The target is a TIGR04076 family protein from a Candidatus Bathyarchaeota archaeon.

Target sequence: MPEALSAYSSMQRIFYSKAVKEQRLKEFEGMVDLKSCKLVGKVVKVQGECVAGHYVGEEFDFTLFSEDRDKIHRTPQVCGFLYNVLFPYVVTLQFGGSFPWEKDKNKFTAGCPDNYKVIVEIRRVEE

Starting binder sequence: SPYSVEELKEIYLDEAEKILEATGGNAKVAIAVFVIIARNTDDPNILTAAFQVMDEIYERYIKQ

The two are predicted to dock like this:
Amino acid sequence: MPEALSAYSSMQRIFYSKAVKEQRLKEFEGMVDLKSCKLVGKVVKVQGECVAGHYVGEEFDFTLFSEDRDKIHRTPQVCGFLYNVLFPYVVTLQFGGSFPWEKDKNKFTAGCPDNYKVIVEIRRVEE
Amino acid sequence: SPYSVEELKEIYLDEAEKILEATGGNAKVAIAVFVIIARNTDDPNILTAAFQVMDEIYERYIKQ
Repeated sequence: MPEALSAYSSMQRIFYSKAVKEQRLKEFEGMVDLKSCKLVGKVVKVQGECVAGHYVGEEFDFTLFSEDRDKIHRTPQVCGFLYNVLFPYVVTLQFGGSFPWEKDKNKFTAGCPDNYKVIVEIRRVEE
Repeated sequence: SPYSVEELKEIYLDEAEKILEATGGNAKVAIAVFVIIARNTDDPNILTAAFQVMDEIYERYIKQ
């Protein structure tokens, strides 16, 4: 019975059956580009001492989602403070966005929050 | 989820705003994040909050 499943959820506003969830997802999935693209990050500059130990030429797999795995990827091993500021931009590149200040629409360059000591370039790469 | 729908929605709207600021208002990118969240959970509170945020982004930035 629905009541056993909703003992706590009586405080909830909407119950989503499997079918309703899939219907709502299909509506939104048609609006967005979820096709796979690979994101590669590279440390292009280190100006000062990075406490996390990043170095020029260090590369990372920033791919957030791949269609062929139907999975969200785990983050690469980067400084947590750096990743925190990068995340909205990683999302943007992953889902087909670009940045008006970047000449190459497939990339983003940013510095870490520790006074820009580490500069990372992230780019979409075709598979 | 230990969080209420209202608490989740507040968190999700804040994150959506950061993405919209980073993208210069790219609503479809912001929606994609919540599509992924909703795809990967059966938690009723998370689903409710995520779909409500997607609806609000759609209404404010796409439907117009």

All structures and outcomes described here are computed predictions, and none is an experimental measurement.

The first mutant combines F51W and M54F in the binder's third helix. F51 lies against target Y16, R24, L25 and F28, and M54 also rests on that F28. Predicted binding is much weaker, so the starting design remains the incumbent. The mutant has no reliable pose. Enlarging both neighbors may crowd the surface around target F28, although either replacement could be responsible.

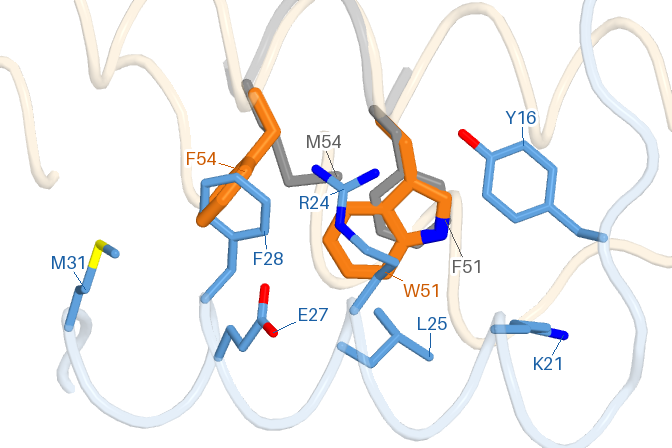
F51W and M54F are overlaid on the earlier pose near target Y16, R24, L25 and F28, with old side chains gray, new ones orange and target residues blue. Here and below, any dashes link polar atoms that lie close in one sampled model; the text counts only contacts that most of the models share.

V35A and I36M alter the second helix, where V35 meets target F28 and E29, and I36 sits among target F65, I72 and F95. This mutant underperforms in silico and is set aside. M36 keeps its partners and adds target L64, but A35 only grazes target L25. Binder R39 also loses its salt bridge to target E29, and binder F51 leaves target F28. The methionine's extra reach apparently fails to offset these losses.

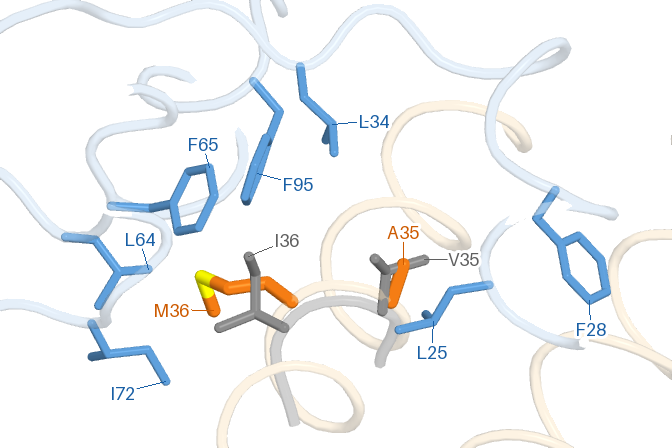
I36M and V35A are shown with target L25, F28, L64, F65, I72 and F95.

The next mutant pairs T23I, at a first-helix residue touching target T92, with L47D, at a third-helix residue lying against target Y16 and K21. It is expected to reduce affinity sharply, and the incumbent stands. No dependable pose emerges. Aspartate might seem a good partner for lysine, but it gives up leucine's nonpolar surface and is costly to bury. The larger residue at 23 may also contribute.

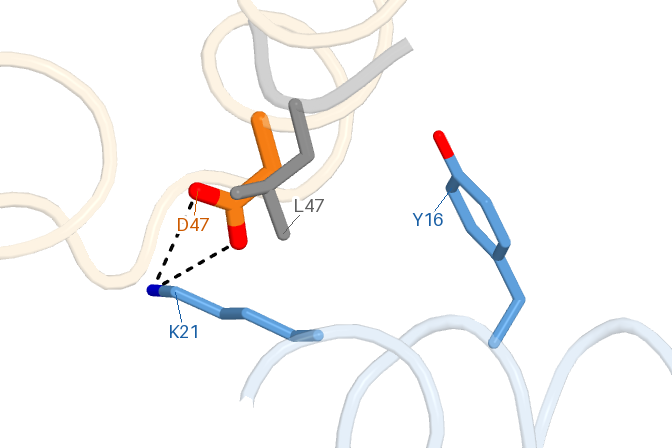
L47D is shown beside target Y16 and K21.

A32Y and F51Y introduce tyrosines where A32, in the second helix, meets target V32 and F95, and where F51 meets target Y16, R24, L25 and F28. The mutant underperforms badly in silico and is discarded. Its placement on the target is uncertain. A ring may not fit in the alanine's space, and the added hydroxyl at 51 may lack a partner.

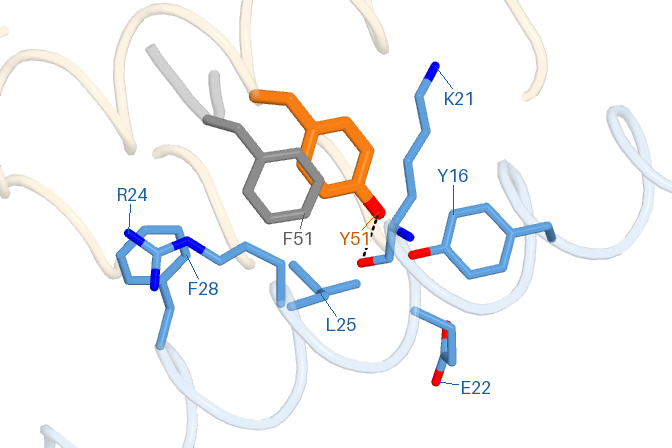
F51Y is shown among target Y16, K21, R24, L25 and F28.

V5Y and K18R both fall in the first helix. V5 has no persistent target contact, and K18 only brushes target P88. Predicted binding is stronger, and this mutant becomes the incumbent. R18 settles against target P88 and hydrogen-bonds to the backbone of target N84, while Y5 still has no stable partner. Arginine's broad, hydrogen-donating tip offers the likelier explanation, though the replacements are not tested separately.

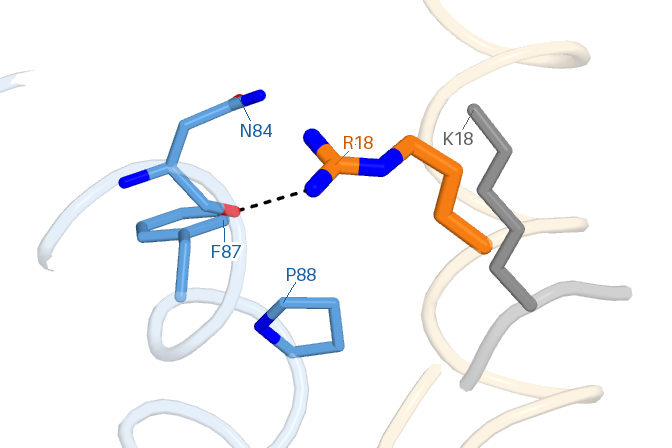
K18R is shown with target N84, F87 and P88.

D42E lengthens a binder loop residue that forms a salt bridge with target K21, and F51R puts a charge into the patch formed by target Y16, R24, L25 and F28. The pair is expected to reduce affinity and is not kept. E42 makes no lasting contact, and R51 lies close to the like charge of target K21. That lysine also loses its backbone hydrogen bond with binder T41 and its contact with binder L47. Despite some new packing elsewhere, disruption around the lysine and loss of the aromatic ring probably dominate.

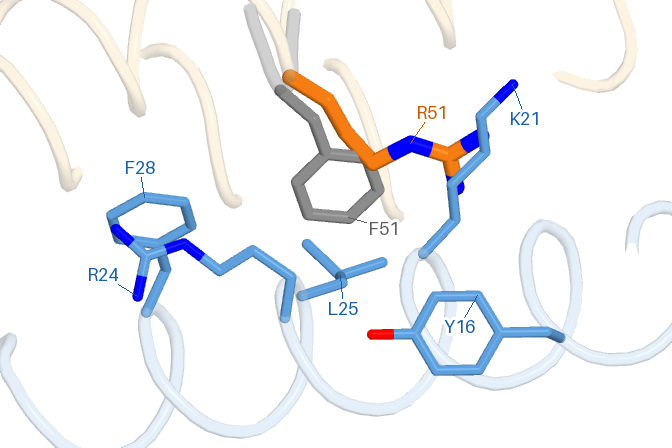
F51R is shown with target Y16, K21, R24, L25 and F28.

I31K is combined with M54F. In the second helix, I31 touches target F28 and V32, while M54 meets F28 from the third helix. Predicted binding is far weaker, leaving the incumbent in place. The model cannot place this mutant with confidence. Lysine is a poor chemical match for these nonpolar partners, but M54F now appears in two mutants with no reliable pose and is also suspect.

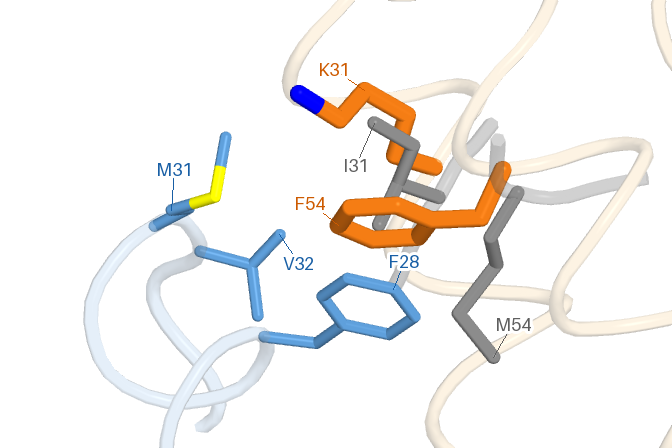
M54F and I31K are shown near target F28, M31 and V32.

T23S trims the residue against target T92, and P44I replaces a proline that touches target R13 at the start of the third helix. The mutant outperforms the incumbent in silico, and both replacements are carried forward. S23 still meets target T92, while I44 keeps target R13 and adds Y16. The added nonpolar contact may help, as may a less crowded fit at 23.

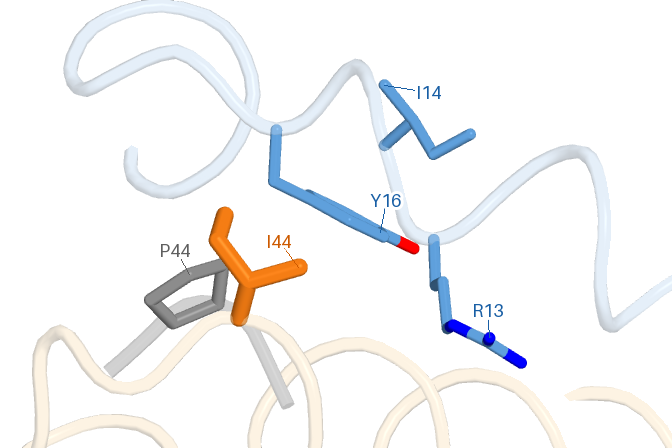
P44I is shown with target R13, I14 and Y16.

Y5L and S23L place leucines in the first helix. In the current incumbent, Y5 touches target S9, and S23 touches target T92. Affinity is expected to fall steeply, so neither is retained. L5 has no consistent contact, L23 leaves target T92 and merely skims F99, and binder V33 loses target F95. Leucine may be too large for position 23, disturbing the packing nearby.

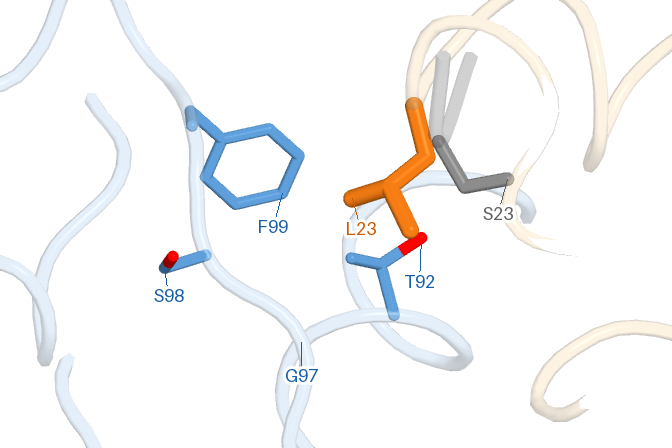
S23L is shown near target T92, G97, S98 and F99.

A32E and R39P change the second helix. A32 lies against target V32 and F95, while R39 rests on target L25 and forms a salt bridge with target E29. The mutant underperforms by a wide margin in silico and is dropped. E32 keeps the alanine's partners, adds target L34 and hydrogen-bonds to the backbone of target D33. P39 retains target L25 but loses the salt bridge. A carboxylate in nonpolar surroundings and a proline within a helix are both plausible costs.

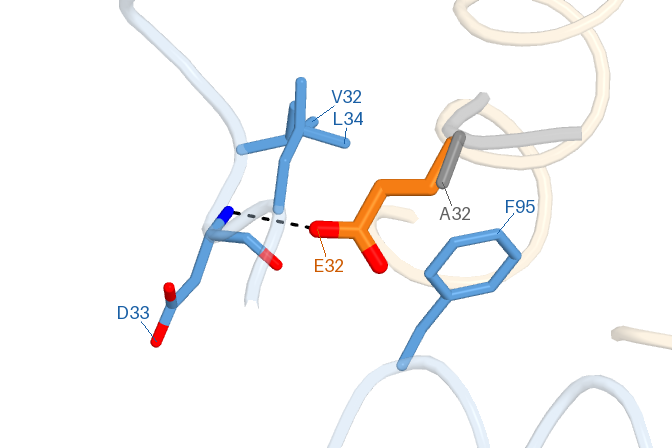
A32E is shown with target V32, D33, L34 and F95.

A32L and I36V redistribute bulk along the same helix. A32 contacts target V32 and F95, and I36 contacts target L34, F65, I72 and F95. Predicted binding is much weaker, and the incumbent is unchanged. L32 picks up target L34 as V36 gives it up. Binder K28 gains target V32, but binder I31 loses it, and binder V35 loses target F28. The leucine may push the helix off its seat, or the valine may underfill its site.

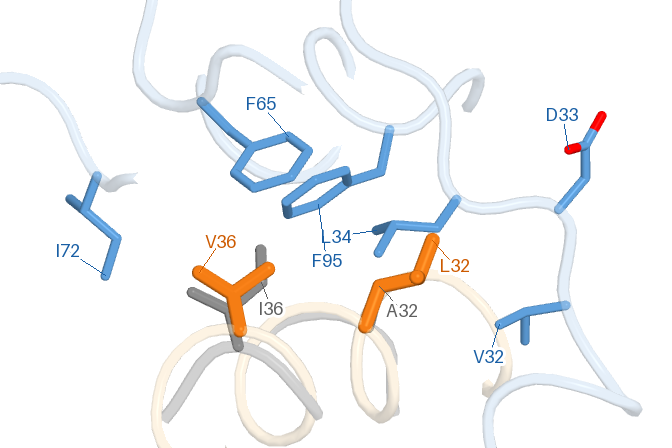
I36V and A32L are shown with target V32, L34, F65, I72 and F95.

I36R and M54H make two nonpolar positions polar: I36, against target L34, F65, I72 and F95, and M54, against target F28. A large loss of affinity is expected, and the mutant is passed over. R36 hydrogen-bonds to the backbone of target L34 and keeps F65 and F95, but no longer meets I72. H54 stays on target F28, although binder I31 loses it. The hydrogen bond probably cannot repay the cost of placing a charge in this hydrophobic site.

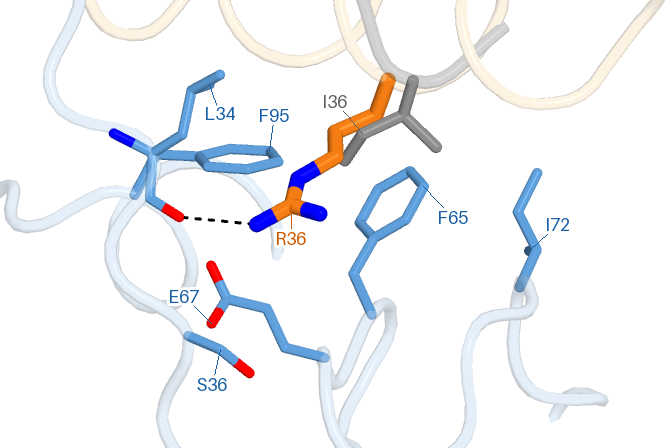
I36R is shown with target L34, F65, I72 and F95.

Y5R and E56M replace binder residues that touch target S9 and L5, respectively. Predicted binding is essentially unchanged, and the incumbent is retained. Neither new side chain holds a steady contact with the target. This suggests that the two peripheral contacts contribute little, unless opposing effects cancel.

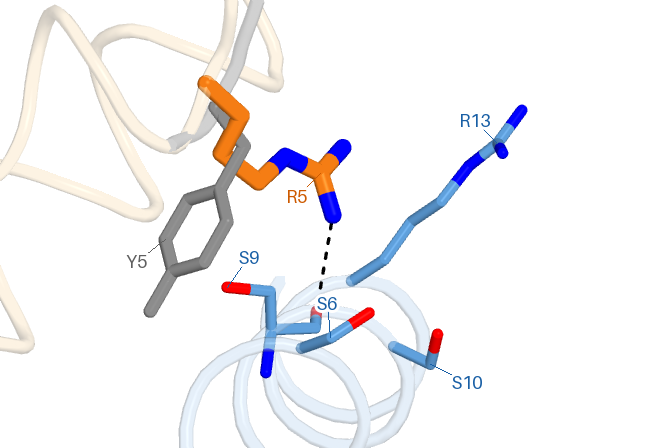
Y5R is shown near target S6, S9, S10 and R13.

I19V and S23E modify the first helix, where I19 lies on target P88 and V91, and S23 on target T92. The mutant underperforms severely in silico and goes no further. V19 keeps both partners, while E23 leaves target T92 for P100 and W101. New hydrogen bonds even form, from binder R18 to target N84 and from binder N40 to the backbone of target D70. The contacts alone do not explain so large a drop, though glutamate may suit position 23 poorly.

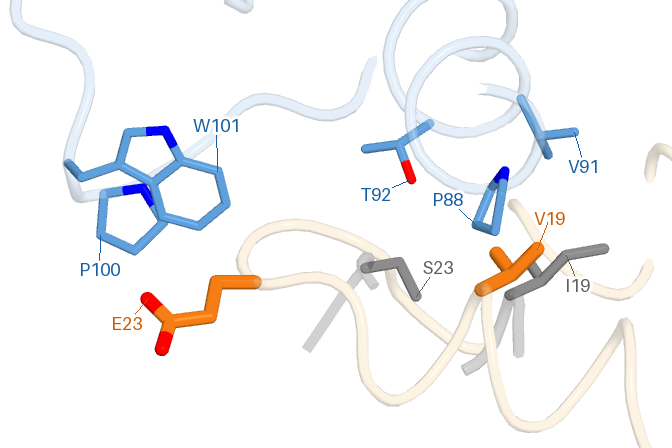
I19V and S23E are shown with target P88, V91, T92, P100 and W101.

Y5V and S23T restore the starting residues at positions that now touch target S9 and T92, respectively. Predicted binding is weaker, so Y5 and S23 stay. V5 has no regular contact, and T23 still meets target T92. Because tyrosine is dispensable in the Y5R mutant, threonine's extra methyl group is the likelier cause, though this comparison does not isolate it.

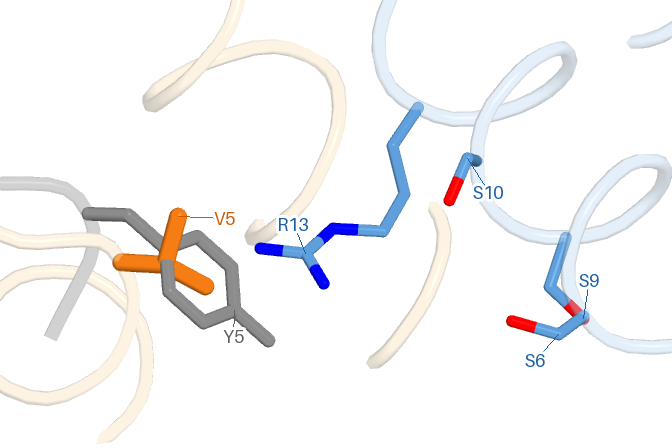
Y5V is shown near target S6, S9, S10 and R13.

T48D and Q52R lie a turn apart in the third helix. In the incumbent, T48 touches target R13, and Q52 touches target S9. The pair is expected to enhance affinity, and the mutant becomes the incumbent. D48 forms a salt bridge with target R13, lies against R13 and Y16, and hydrogen-bonds to the backbone of I14. R52 hydrogen-bonds to the backbone of target S10 and Q12. Hydrogen bonds also appear from binder N45 to target R13 and from binder R39 to the backbone of target K21, while binder I44 leaves target Y16. Complementary charge and backbone pairing probably secure this stretch of the target, with the credit shared or belonging to either replacement.

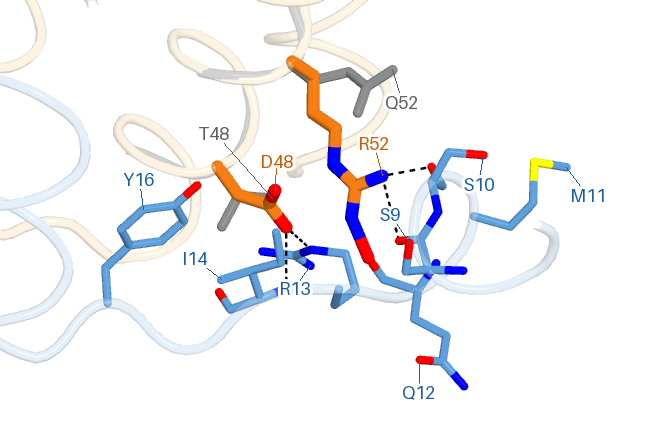
T48D and Q52R are shown with target S10, Q12, R13, I14 and Y16.

This last incumbent is the best design overall. It carries V5Y, K18R, T23S, P44I, T48D and Q52R, has a confidently modelled interface, and far outperforms the starting design in silico.

Final binder sequence: SPYSYEELKEIYLDEAERILEASGGNAKVAIAVFVIIARNTDDINILDAAFRVMDEIYERYIKQ

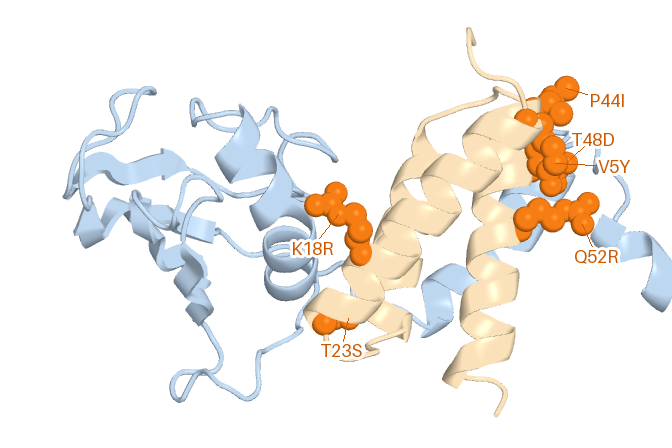
The whole final complex is shown with the target pale blue, the binder pale orange and the side chains that differ from the start as orange spheres.

The predictions favor a closely fitted nonpolar center, although every inference here rests on paired replacements. Binder I31, V35, F51 and M54 gather around target F28, and L47 lies on target Y16 and K21. Binder A32 stays small against target V32 and F95, while I36 fills the site formed by target L34, F65, I72 and F95. Binder I19, A22, V29 and V33 extend this packing across target P88 to F95, with a small serine preferred at binder position 23.

Around that center, the predictions favor polar side chains with definite partners. Binder R39 pairs with target E29, D42 with target K21, D48 with target R13, and D55 with target R24. Binder arginines at 18 and 52 reach the target backbone. Positions 5 and 56 appear more tolerant. The changes to avoid, on these predictions, are added bulk at 23, 32, 51 or 54, charges at 31, 32, 36, 47 or 51, and replacements that break the salt bridges at 39 and 42.